Where a nanobody meets a small bacterial toxin: reading one surface, mutant by mutant

The surface in question is one face of a helix with a neighbouring loop, on a RelE/StbE-family toxin of a type II toxin-antitoxin system from Pseudobdellovibrionaceae. Toxins of this family are known for cutting messenger RNA. The face mixes acidic, basic and small polar side chains with a few greasy ones, so a binder there has both charge and shape to answer.

Target sequence: MWDVFEKKSAVKNIDKLPPSILEKYEFWKSVVQVSGTEGLKAFSGFKDHALKGEWKGFRSSYLNDAFRVIYQIERNEVRIFVIDVNHHDYRRK

On the helix lie Glu23, Lys24, Glu26, Phe27, Lys29, Ser30, Val31, Gln33, Val34 and Ser35. Close by are Ala42, Phe43 and Ser44, with Met1 and Trp2 at the chain's start.

The binder is a nanobody, a single antibody domain whose loops CDR1, CDR2 and CDR3 usually do most of the touching. Its residues are numbered straight along the chain.

Starting nanobody: QVQLVESGGGLVQAGGSLRLSCAASGNIDRIKMMGWYRQTPGSQRELVATIFGSNLDNAGNTNYVDSVKGRFTISGDNAKNTVYLQMSSLKPEDTAVYYCNLLKRPPGSPKNEAYWGQGTQVTVSS

Nothing here was measured in a laboratory: the structures are computed, and each effect is called from a structure prediction model's own confidence in the interface. The starting nanobody, the first incumbent, has no modelled pose firm enough for its contacts to be trusted.

1. Problem: Relative to the incumbent, would asparagine 55 to tyrosine in CDR2, together with proline 110 to phenylalanine and asparagine 112 to arginine in CDR3, be expected to raise or lower binding to the target? The old residues have no contacts that can be read reliably. Solution: Lower it, most likely. The mutant is predicted to be worse, and the incumbent stays. Its own pose is also uncertain, so the contacts don't say which of the two added aromatic rings or the added positive charge is to blame, if any one is.

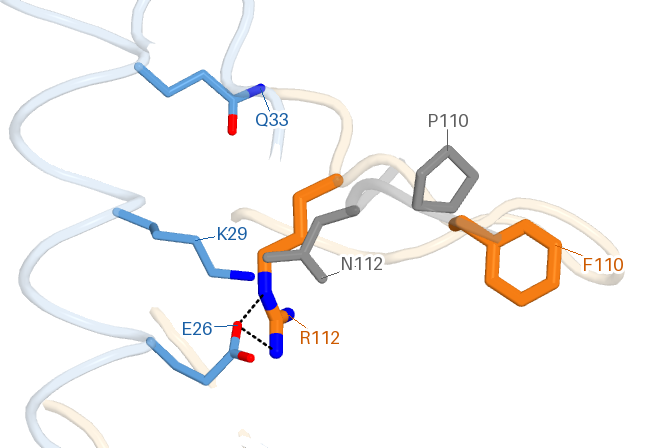
Asparagine 112 to arginine and proline 110 to phenylalanine, old side chains gray and new ones orange, with the target's Glu26, Lys29 and Gln33 in blue. Only one of the repeated predictions is pictured each time, with dashes for its possible hydrogen bonds; the text goes by what most predictions agree on, which may be fewer bonds.

2. Problem: Does phenylalanine 52 to alanine, in CDR2, improve binding, or is it a liability? The large aromatic ring has no dependable contact in the incumbent's model. Solution: Neither; it's predicted to be neutral, and the incumbent stays. The new pose is no firmer. Perhaps the ring adds little while the nanobody has no settled place on the target.

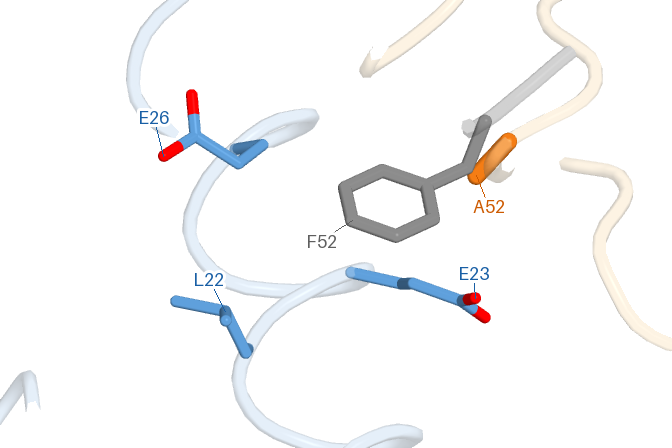
Phenylalanine 52 to alanine, near the target's Leu22, Glu23 and Glu26.

3. Problem: Arginine 105 to asparagine, in CDR3: good idea or bad idea for binding? The mutation swaps a positive charge for a neutral polar group, at a position whose contacts are still unclear. Solution: Neither, really. Predicted binding holds steady, and the incumbent is kept. With no reliable pose before or after, the contacts can't show what the charge was doing.

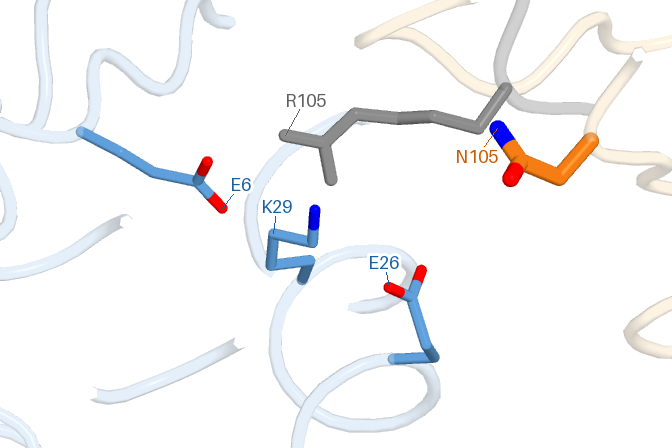
Arginine 105 to asparagine, with the target's Glu6, Glu26 and Lys29.

4. Problem: Relative to the incumbent, would threonine 50 to alanine in CDR2, with proline 110 to leucine and lysine 111 to serine in CDR3, be expected to raise or lower binding? None of the three old residues has a contact worth trusting. Solution: Neither; it would likely leave binding unchanged, so the incumbent remains. The model stays unsure of the pose, and because the mutations come together, small opposing effects could be hidden among them.

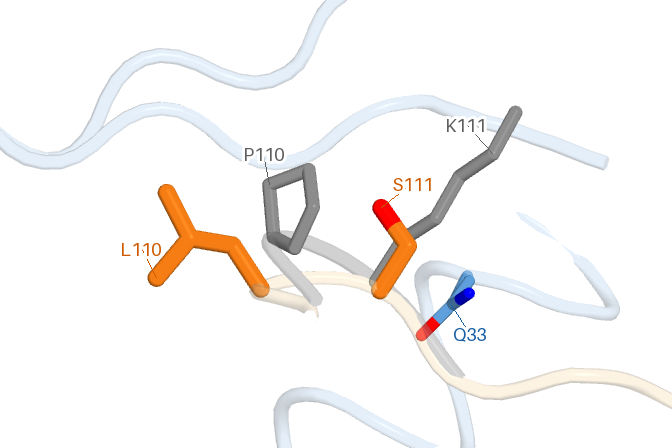
Lysine 111 to serine and proline 110 to leucine, with the old binder laid onto the new pose and the target's Gln33 drawn.

5. Problem: Does phenylalanine 52 to leucine improve binding, or is it a liability? This mutation keeps a greasy side chain in CDR2 but gives up the aromatic ring, whose contacts in the incumbent can't be read. Solution: Neither; the prediction is neutral and the incumbent stands. Leucine gains no dependable contact. Like alanine at this position, it suggests that the side chain matters little while the pose is unsettled.

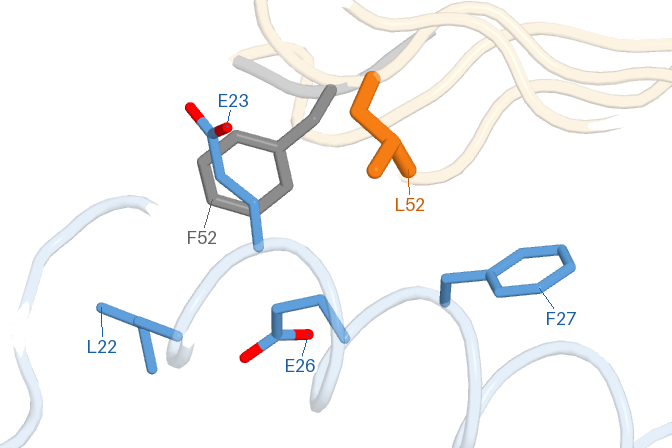
Phenylalanine 52 to leucine, with the target's Leu22, Glu23, Glu26 and Phe27.

6. Problem: Leucine 103 to aspartate, proline 110 to valine and lysine 111 to alanine, all in CDR3: good idea or bad idea for binding? Together they add a negative charge and remove a positive one, among residues with no clear contacts. Solution: Neither, really. Binding is expected to hold steady, and the incumbent is kept. The new contacts are just as uncertain, so they offer no reason.

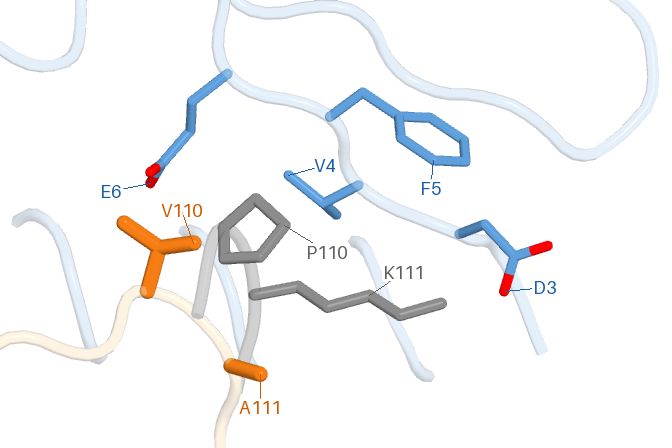
Lysine 111 to alanine and proline 110 to valine, with the target's Asp3, Val4, Phe5 and Glu6.

7. Problem: Relative to the incumbent, would aspartate 57 to asparagine, in CDR2, be expected to raise or lower binding? The mutation removes a negative charge and changes the size very little, and no contact of the old residue can be trusted. Solution: Neither; binding is likely unchanged, and the incumbent stays. No reliable contact appears with asparagine either, so the charge has no visible role.

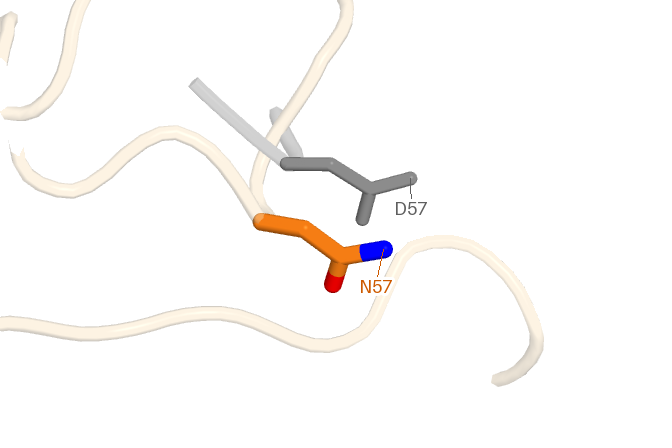
Aspartate 57 to asparagine, with no target residue close enough to be drawn.

8. Problem: Does changing leucine 103 to serine, arginine 105 to phenylalanine and lysine 111 to alanine improve binding, or is it a liability? All three sit in CDR3, and the incumbent's model gives none of them a firm contact. Solution: It's a liability, by prediction. The mutant comes out worse and is set aside. Two positive charges are lost at once, which may matter near an acidic patch, but the mutations aren't separated and the pose is too uncertain to confirm it.

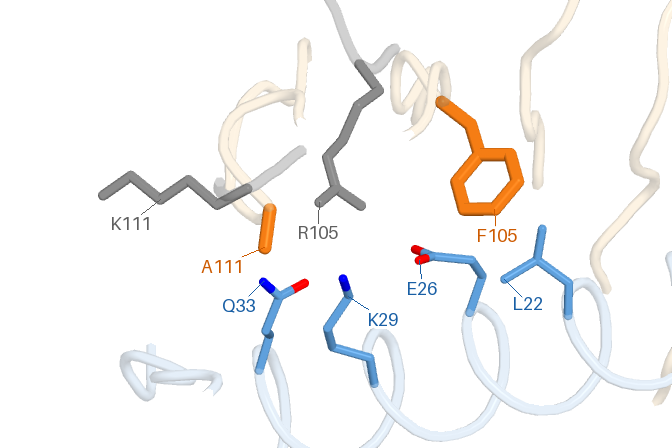
Arginine 105 to phenylalanine and lysine 111 to alanine, with the old binder laid onto the new pose and the target's Leu22, Glu26, Lys29 and Gln33 drawn.

9. Problem: Phenylalanine 52 to asparagine: good idea or bad idea for binding? Here the CDR2 ring, still without a readable contact, gives way to a small polar side chain. Solution: Neither, really. Predicted binding holds steady and the incumbent remains. Asparagine has no clear contact either, so greasy or polar seems to make little difference here in the starting background.

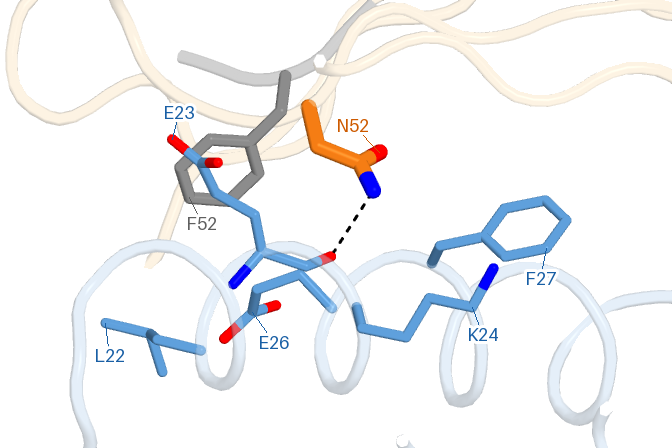
Phenylalanine 52 to asparagine, with the target's Leu22, Glu23, Lys24, Glu26 and Phe27.

10. Problem: Relative to the incumbent, would threonine 50 to valine in CDR2, with asparagine 112 to arginine and alanine 114 to aspartate in CDR3, be expected to raise or lower binding? As before, the old residues' contacts are unreadable. Solution: Raise it, most likely, and by a large margin; this mutant becomes the new incumbent. Its pose is now clear enough to read. Val50 rests against the target's Phe27. Arg112 forms a salt bridge with Glu26 and hydrogen bonds to Ser30 and Gln33, though it also sits near the like charge of Lys29. Asp114 only grazes Gln33. The paired charges of Arg112 and Glu26 are a plausible source of the gain, but the three mutations arrive together and the credit stays shared.

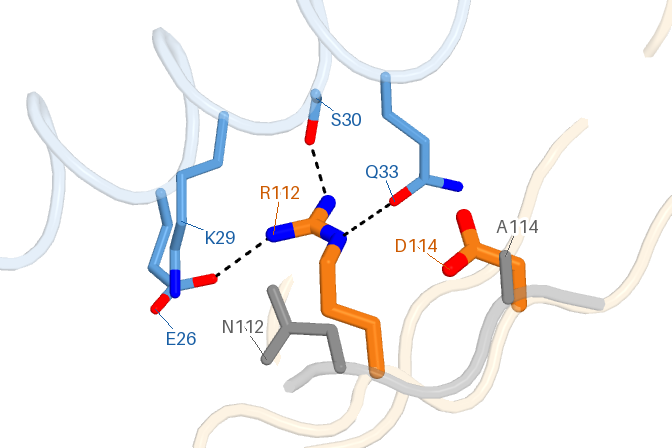
Asparagine 112 to arginine and alanine 114 to aspartate, with the target's Glu26, Lys29, Ser30 and Gln33.

11. Problem: Does arginine 112 to asparagine improve binding, or is it a liability? The arginine holds the salt bridge to Glu26, the hydrogen bonds to Ser30 and Gln33, and some packing against Ser30. Solution: It's a liability, and a severe one in the prediction; the incumbent stays. Asn112 keeps only a slight touch on Gln33. A neutral, shorter side chain can't replace the salt bridge, which probably explains much of the loss. Val50 and Asp114, both still present, don't make up for it.

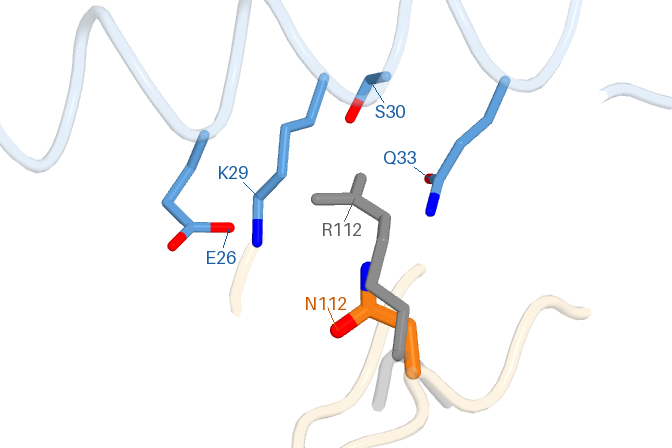
Arginine 112 to asparagine, with the target's Glu26, Lys29, Ser30 and Gln33.

12. Problem: Aspartate 114 to threonine, in CDR3: good idea or bad idea for binding? The aspartate does no more than brush Gln33. Solution: Bad idea; binding is predicted to drop sharply, and the incumbent is kept. Thr114 has no lasting contact with the target, and the binder's Leu47 loses its packing against Val31. So slight a contact doesn't account for so large a fall, and the reason remains open.

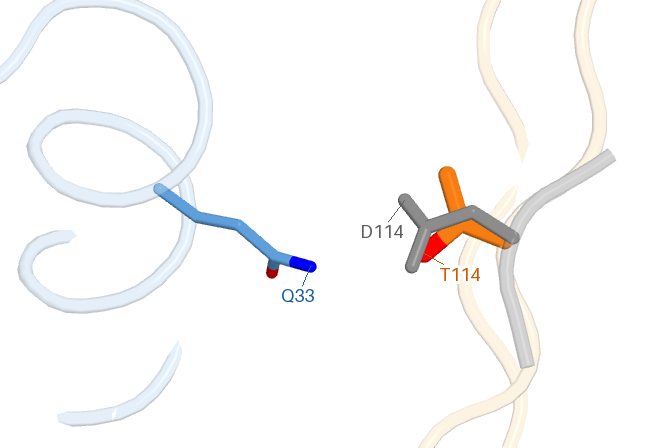
Aspartate 114 to threonine, with the target's Gln33.

13. Problem: Relative to the incumbent, would phenylalanine 52 to lysine in CDR2, with proline 110 to lysine and arginine 112 to leucine in CDR3, be expected to raise or lower binding? Phe52 now packs against Glu23 and Phe27, Pro110 leans on Glu6, and Arg112 makes its salt bridge and hydrogen bonds. Solution: Lower it, most likely, and by a great deal; the incumbent stays. The modelled pose is no longer dependable, so no new contacts can be read. Leucine can't pair with Glu26's charge, a likely part of the loss, but this mutant doesn't separate the three changes.

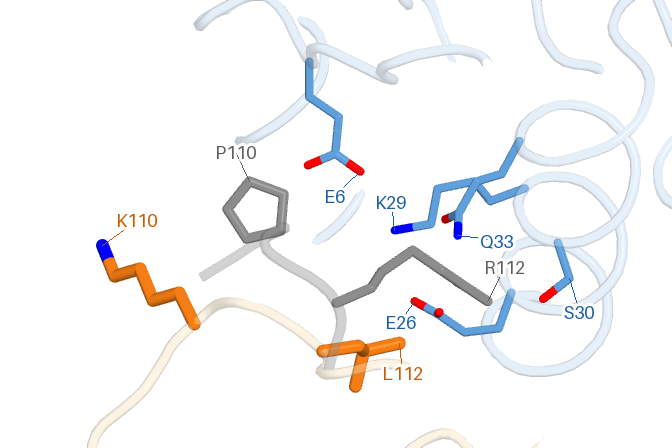
Arginine 112 to leucine and proline 110 to lysine, with the variant laid onto the earlier design's pose and the target's Glu6, Glu26, Lys29, Ser30 and Gln33 drawn.

14. Problem: Does changing leucine 103 to histidine, proline 110 to histidine and arginine 112 to tyrosine improve binding, or is it a liability? In the incumbent, Leu103 just reaches Glu26, Pro110 packs against Glu6, and Arg112 bonds to Glu26, Ser30 and Gln33. Solution: It's a liability, with a large predicted loss, and the incumbent holds. Tyr112 still hydrogen-bonds to Glu26 and packs against Glu26 and Lys29, His103 packs against Ser30, and His110 hardly meets Glu6. Elsewhere the binder's Met33 gains packing on Phe27 and Ser30, and Tyr37 gains a hydrogen bond to Ser30, while Asp66 loses its packing on Phe43. Tyrosine lacks arginine's positive charge, which may outweigh these gains, though the mutations aren't separated.

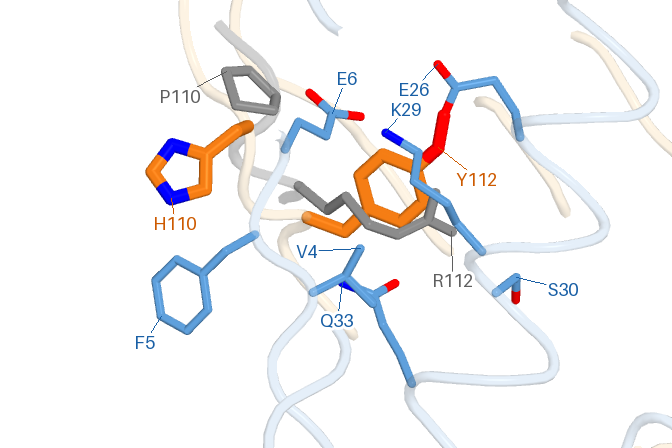
Arginine 112 to tyrosine and proline 110 to histidine, with the target's Val4, Phe5, Glu6, Glu26, Lys29, Ser30 and Gln33.

15. Problem: Arginine 112 to leucine, alone this time: good idea or bad idea for binding? At stake are the salt bridge to Glu26 and the hydrogen bonds to Ser30 and Gln33. Solution: Bad idea; binding is predicted to fall steeply, and the incumbent stays. The pose becomes too uncertain to read. Leucine has bulk but neither charge nor hydrogen-bonding groups, which probably explains the loss. This single mutation is enough for a large fall.

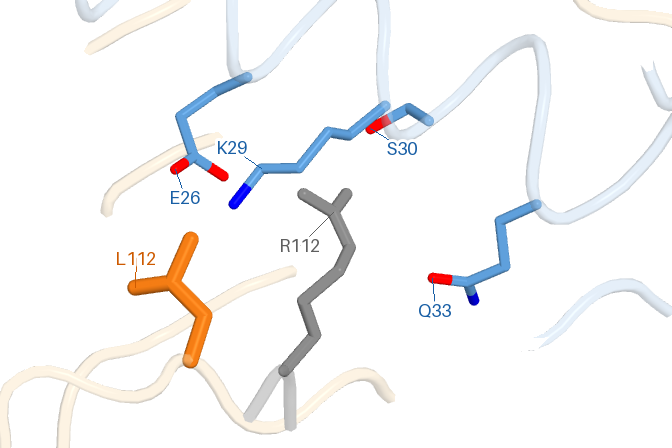
Arginine 112 to leucine, with the variant laid onto the earlier design's pose and the target's Glu26, Lys29, Ser30 and Gln33 drawn.

16. Problem: Relative to the incumbent, would asparagine 55 to tyrosine, in CDR2, be expected to raise or lower binding? Asn55 has no lasting contact with the target. Solution: Raise it, most likely, by a clear but not dramatic step; the mutant becomes the incumbent. Tyr55 has no lasting contact either, so the contacts don't explain the gain. The same mutation was part of the first, poorer mutant, so its value may depend on what surrounds it.

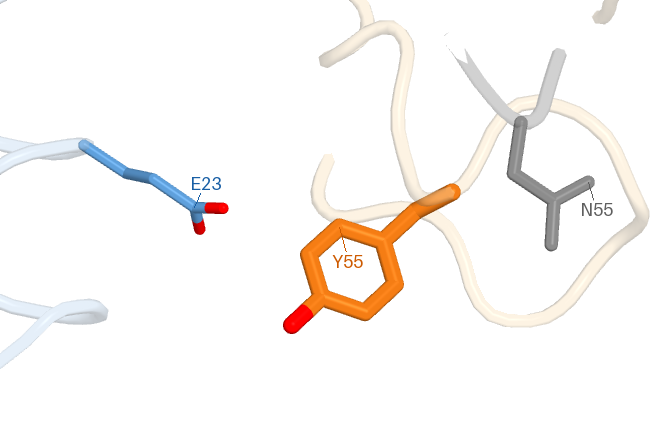
Asparagine 55 to tyrosine, with the old binder laid onto the new pose and the target's Glu23 drawn.

That last mutant is the best overall, predicted to be far better than the starting nanobody and with a confident modelled interface. It carries Val50, Tyr55, Arg112 and Asp114.

Final nanobody: QVQLVESGGGLVQAGGSLRLSCAASGNIDRIKMMGWYRQTPGSQRELVAVIFGSYLDNAGNTNYVDSVKGRFTISGDNAKNTVYLQMSSLKPEDTAVYYCNLLKRPPGSPKREDYWGQGTQVTVSS

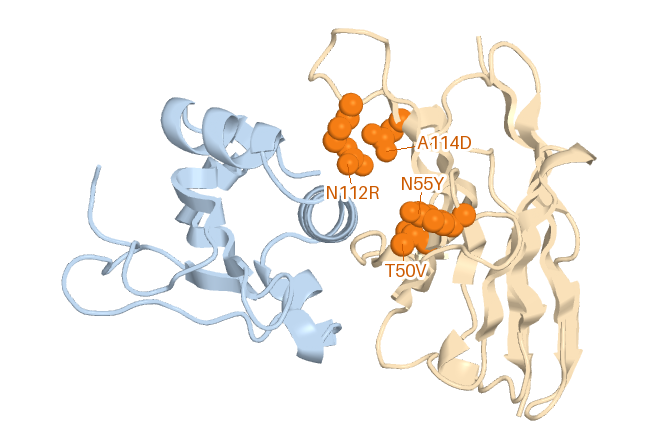
The whole final complex, with the target pale blue, the binder pale orange, and the side chains that differ from the start shown as orange spheres.

What does this target want from a binder? Above all, the predictions favor a positive charge facing Glu26. Arginine at 112 supplies it and also hydrogen-bonds to Ser30 and Gln33; asparagine or leucine there, each tried alone, brings a large predicted loss, and tyrosine fares no better in company. Yet arginine 112 also appeared in the poorer first mutant, so it needs the right surroundings. Arg105 makes a second salt bridge to Glu26 in the final model. Its replacements were tried only before the pose was clear, so its worth is unsettled.

The greasy part of the surface calls for greasy partners. Leu47 packs against Phe27, Val31 and Phe43, Val50 against Phe27, and Tyr37 and Trp116 against Val34. Valine 50 was never tested alone. Phe52 packs against Glu23 and Glu26, but alanine, leucine and asparagine there were neutral in the starting background, and lysine was tested only within a losing combination.

At the edges, polar groups do the work: Asn61 hydrogen-bonds to Glu23, Asn63 to Lys24, and Asp66 to Ser44, while the backbone of Arg45 bonds to Ser35. These positions were never varied, so they are contacts worth keeping rather than proven needs.

The predictions also favor keeping aspartate at 114 and tyrosine at 55, for reasons the contacts don't reveal. The main thing to avoid is giving up the positive charge at 112, even for a side chain that still touches the same helix.